Q: The target is the bacterial ribonuclease VapC, with this sequence: MMALDTNVIVRFLVRDDEAQSNLVYKRLKKAELERERLFVPLVVMLETLWVLESAYNLSRDAILSAIEGLRQMSILEIEADQVLERVAESANGMDADLSDLLIMHSAAASGCEAVLTFDKKASRLEFFRMLK

The starting minibinder is: MTIEERVEFALEFMGELSEAFSAVNKAEEENGETEELRELKKYIQDLDDSAFNIVFATPKKEEKQ

Predicted complex (target, then binder):
């Protein structure tokens, strides 16, 4: 099974390099035709979030829509997909940073009781506790 | 097109493509592989390549004299 790196997903989504974007599109179509599954590590999803925000200035809602769209692609096998689902669900009711929600739901999925942090904003979430 | 519109378009278009191939694959499971279904897959693939390039093509680089 093949995996996708962050730059491949970004080229697919943003299409800011015609040659590379065309190569990605051909590869994804081949996977659709052959019913191939392509693995996306959770760390790649996290990096994609950050790139869309920091390099391309997408809004929070646009980033959430992009993640949800990627999760709906049948050829993509996304690591810990349920964690991303929970991030999307909680993001609708909260102003928490998406990276903090990812940390929280990833820790909860592993059976953790809380996340220790120095980040005052993150500690406003009940699952985060200030390390003192 | 804004970057946000391009992202939405890319995902929507791949979703439509995926649904088309899924429908053909389901028909093959129910009826067996036929020449007609094989030709339909090729048509969807060929048409979609052309349409994708037209709709999602990056703007051409501005030529300077």

A: Every structure and outcome here is a computed prediction, not a laboratory measurement.

Q: What does the first step, S18->Y in the binder's first helix, do?

A: Predicted affinity decreases. Binder S18 hydrogen-bonds to target E32 and S74, and a tyrosine may be too long to do the same. The variant cannot be placed reliably on the target, so its own contacts are unknown. The starting design remains the current lead.

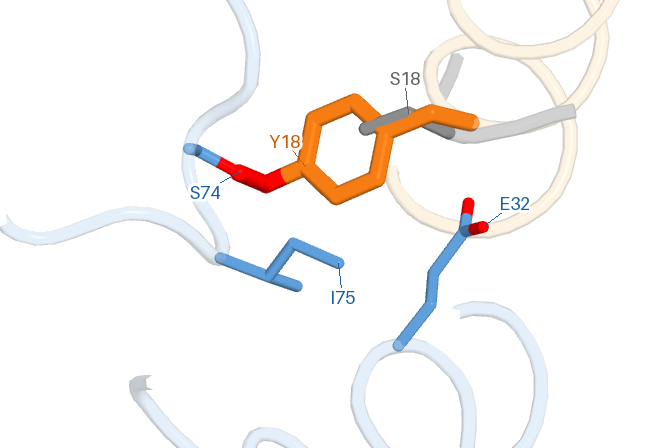
S18->Y near target E32, S74 and I75, with the old side chain in gray, the new one in orange and target residues in blue. Here and below, any dashes link polar atoms that lie close in one sampled model; the text counts only contacts that most of the models share.

Q: What about F52->W, in the second helix?

A: This substitution is predicted to weaken binding and is dropped. Binder F52 rests against target R15 and Y25. Tryptophan is also aromatic, but its double ring may fit that space poorly. There is no dependable model of the new complex to confirm this.

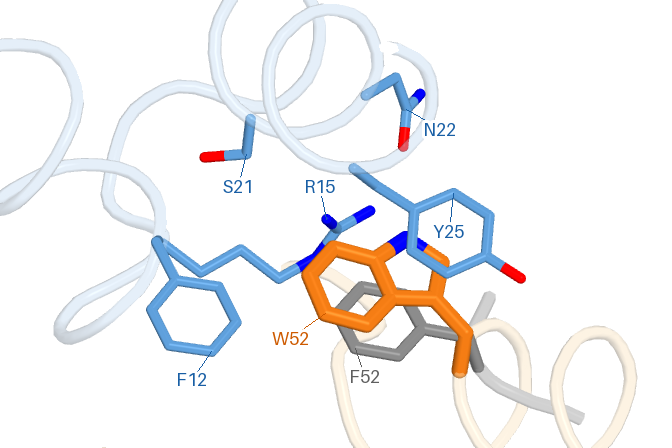
F52->W, with target F12, R15, S21, N22 and Y25.

Q: And E4->W, near the beginning of the first helix?

A: It is predicted to be deleterious, so E4 stays. This binder glutamate lies against target L58 and A62 and hydrogen-bonds to both the backbone and side chain of target S59. The variant's placement is uncertain, but tryptophan has no carboxylate to accept those bonds, which plausibly explains the loss.

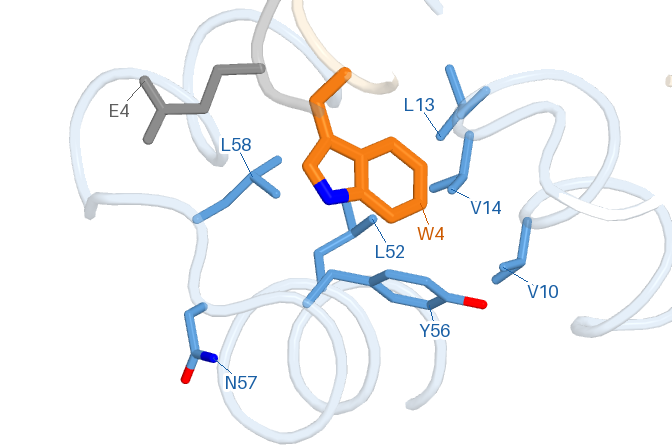
E4->W laid onto the earlier design's pose, with target residues including Y56, N57 and L58.

Q: How does L17->M, midway along that helix, fare?

A: Binding is predicted to weaken, and the current lead is unchanged. Binder L17 leans on target K29, whose long hydrocarbon stem can suit a nonpolar neighbor. Methionine is nonpolar too, though more flexible. With no settled arrangement for the variant, the contacts do not explain the difference.

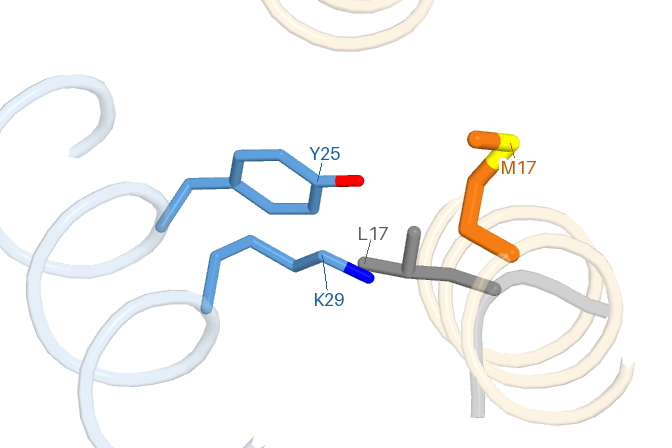
L17->M beside target Y25 and K29.

Q: What happens with F56->A, at the end of the second helix?

A: Predicted affinity falls, so F56 is retained. Its ring lies against target R15, and aromatic rings often pair well with arginine. How the variant would sit is unclear, but a methyl group is probably too short to replace that contact.

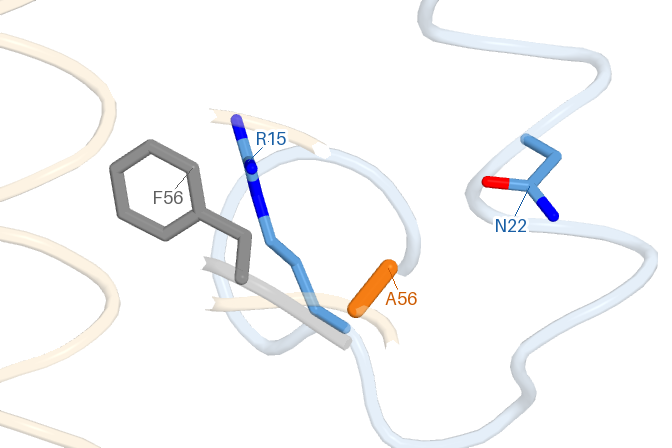
F56->A, with target R15 and N22.

Q: What is the effect of L11->G, in the first helix?

A: The step is predicted to be deleterious and is not kept. Binder L11 nestles into a largely nonpolar patch formed by target F12, L13, A66, G69 and L70. The variant yields no trustworthy complex. Glycine presumably leaves that patch unfilled, and its flexibility may also loosen the helix.

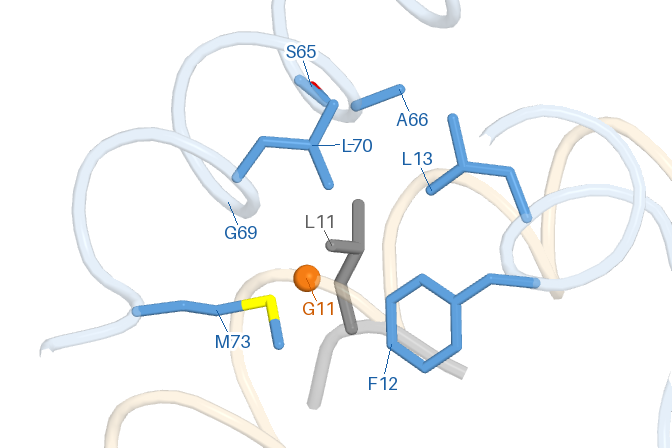
L11->G among target residues including F12, L13, A66, G69 and L70.

Q: How about A57->E, in the loop after the second helix?

A: Predicted affinity increases, and this variant becomes the current lead. Neither alanine nor glutamate holds a steady contact with the target in this comparison. Elsewhere, binder E29 gains a salt bridge with target R35, and binder D48 comes to rest against target K29. The benefit may be indirect, but the contacts do not show how it arises.

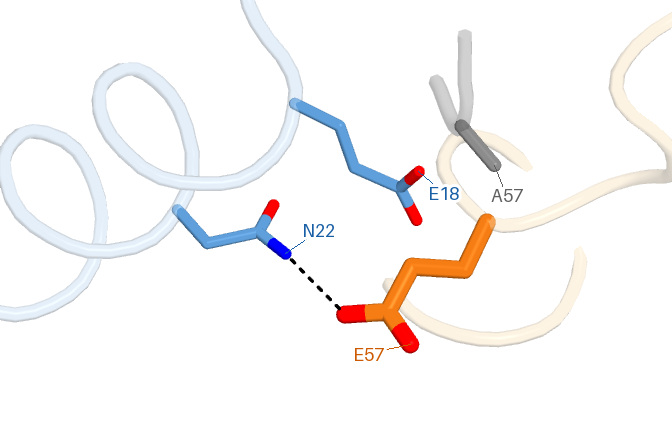
A57->E, with target E18 and N22.

Q: With E57 in place, what does E4->T do?

A: It is predicted to weaken binding sharply and is discarded. Threonine can hydrogen-bond, but it is shorter than glutamate and uncharged, so it may fail to reach target S59 while also touching L58 and A62. The variant's position is unresolved, though the outcome suggests that polarity alone is not enough here.

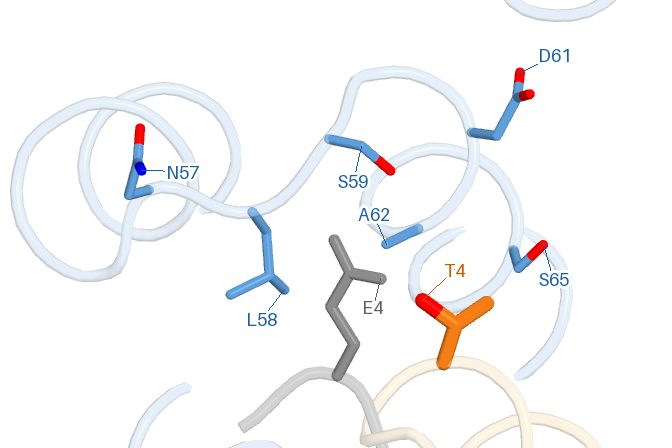
E4->T near target residues including L58, S59 and A62.

Q: And F21->H, farther along the first helix?

A: Predicted affinity decreases, so the current lead keeps F21. That ring presses against target E32 and L33. Histidine is smaller and more polar, and probably a poorer partner for the leucine, although no reliable bound structure shows what it does instead.

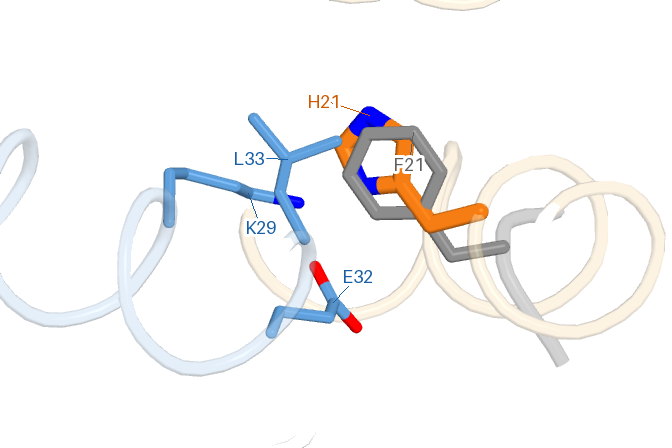
F21->H, with target K29, E32 and L33.

Q: What comes of D48->W, in the second helix?

A: This substitution is predicted to be deleterious and is set aside. Binder D48 touches target Y25 and K29, forming a hydrogen bond with the first and a salt bridge with the second. The new contacts are uncertain, but tryptophan cannot form that salt bridge, and its bulk may add to the cost.

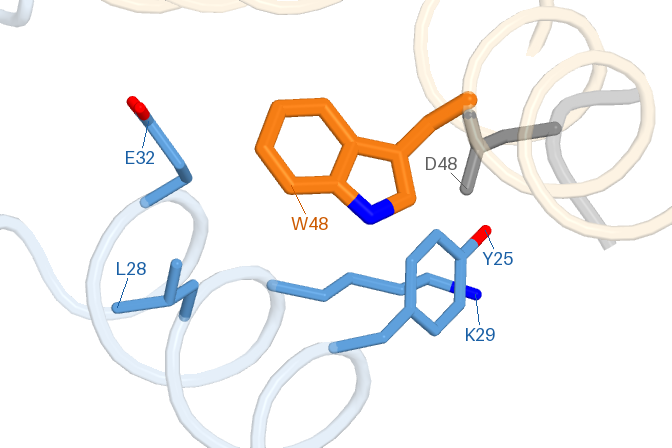
D48->W beside target Y25, L28, K29 and E32.

Q: Back at binder position 52, how does F52->I compare?

A: Predicted affinity drops steeply, and the substitution is not carried forward. In the current lead, F52 meets target R15, N22 and Y25, whereas the variant has no well-defined placement. Isoleucine is hydrophobic but branched, so this site seems to need a flat ring as well as nonpolar surface.

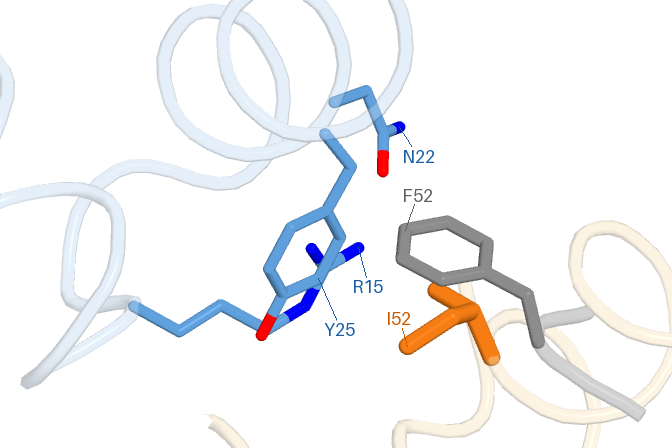
F52->I, with target R15, N22 and Y25.

Q: What about reversing a charge with E4->K?

A: It is predicted to be strongly deleterious, so E4 stays again. Lysine is long enough that it might lie against target L58 and A62, but it cannot accept hydrogen bonds from S59. Its actual contacts cannot be read with confidence. Together, the three replacements suggest that both glutamate's reach and its carboxylate matter.

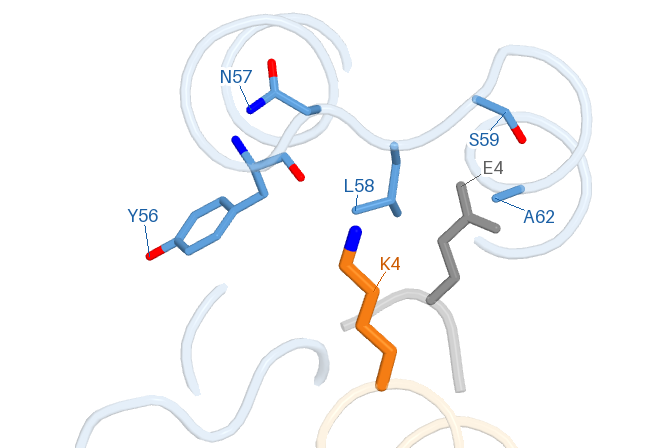
E4->K laid onto the earlier design's pose, with target Y56, N57, L58, S59 and A62.

Q: How does F56->A fare now that the binder carries E57?

A: This time it is predicted to weaken binding greatly, and the current lead stands. Once more the ring that covers target R15 is removed, and no convincing complex emerges. A loss in both backgrounds supports the inference that this contact is important.

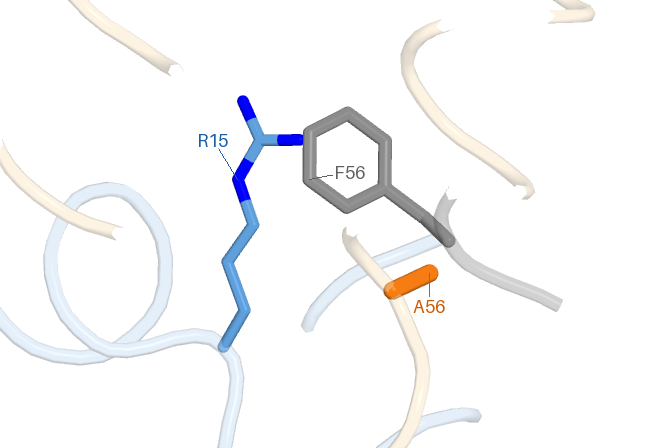
F56->A beside target R15.

Q: What does F52->Y do?

A: It is predicted to strengthen binding, and Y52 joins E57 in the current lead. Tyrosine keeps the contacts with target R15, N22 and Y25 and adds hydrogen bonds to R15 and N22, while binder A10 loses touch with target F12. Unlike tryptophan or isoleucine, it preserves phenylalanine's ring shape, and its hydroxyl probably suits the polar edge of the site.

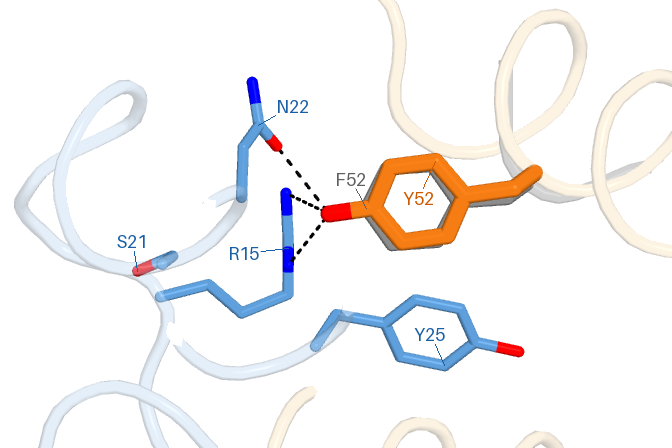
F52->Y, with target R15, S21, N22 and Y25.

Q: And N25->H, toward the end of the first helix?

A: Predicted affinity increases greatly, so the current lead takes on H25 as well. Binder N25 touches only target R35 just before this step. Histidine keeps that contact, lies against target L33 and hydrogen-bonds to its backbone. Binder K41 also gains a contact with L33. The ring likely helps by offering a flat surface and a hydrogen-bonding nitrogen in one side chain.

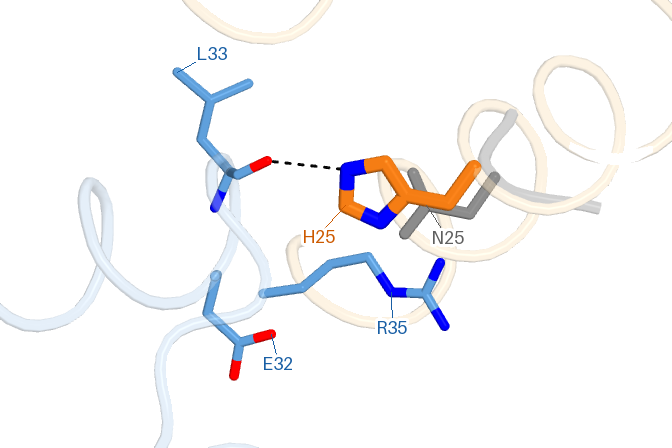
N25->H near target E32, L33 and R35.

Q: What is the result of Y52->P?

A: A large decrease in affinity is predicted, and Y52 is retained. Tyrosine hydrogen-bonds to target R15 and N22 and rests against N22 and Y25, while proline makes no lasting contact. Binder R6 also loses its hydrogen bond to the backbone of target V14, binder D48 its bond to target Y25, and binder Q45 its contact with target L33. New contacts from binder I3, V7 and A10 to target V14, L13 and F12, respectively, apparently do not compensate. Proline may also distort the second helix, which would fit such widespread changes.

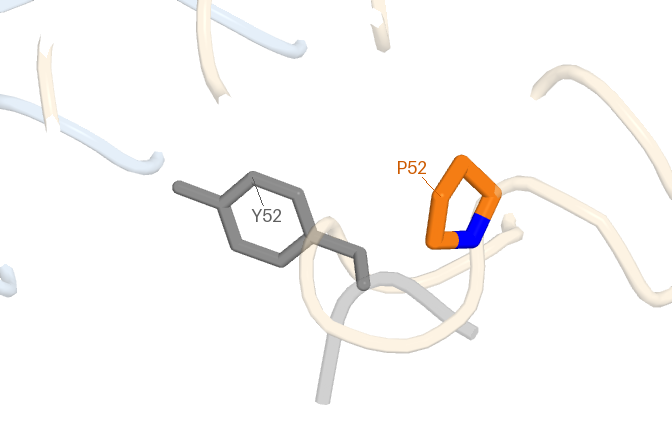
Y52->P, with the old binder laid onto the new pose and no target residue close enough to be drawn.

Q: Which design ranks best overall?

A: The one combining A57->E, F52->Y and N25->H. It has a confidently modelled interface and is predicted to bind far more strongly than the start. Its sequence is: MTIEERVEFALEFMGELSEAFSAVHKAEEENGETEELRELKKYIQDLDDSAYNIVFETPKKEEKQ

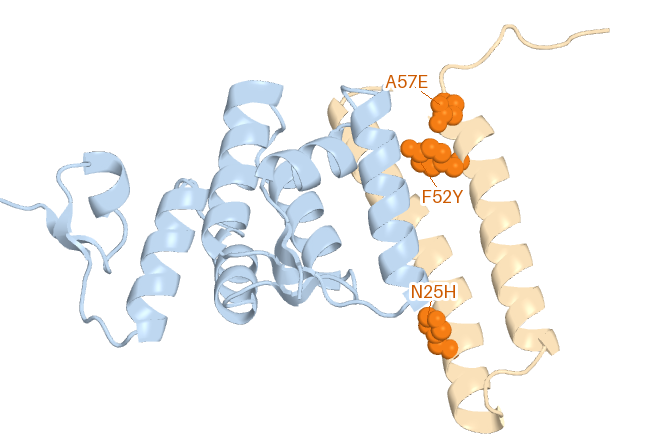
The whole final complex, with the target in pale blue, the binder in pale orange and the side chains that differ from the start as orange spheres.

Q: So what does this target want from a binder?

A: Along the first helix, the predictions favor nonpolar side chains: binder L11 in the patch around target F12, L13 and L70, binder L17 against target K29, and binder F21 against target L33. Hydrogen bonds flank this stretch, from a glutamate at binder position 4 to target S59 and from a histidine at binder position 25 to the backbone of target L33.

On the second helix, they favor an aspartate at 48 for target Y25 and K29, a tyrosine at 52 for target R15, N22 and Y25, and a phenylalanine at 56 for target R15. Glutamate at binder position 57 is also favored, for unclear reasons, since it ends up near the like-charged target E18.

The predictions argue against trimming binder L11 or F56, putting large rings at 4, 18 or 48, shortening E4 or reversing its charge, and placing tryptophan, isoleucine or proline at 52. Even the milder swaps to methionine at 17 and histidine at 21 are predicted to weaken binding.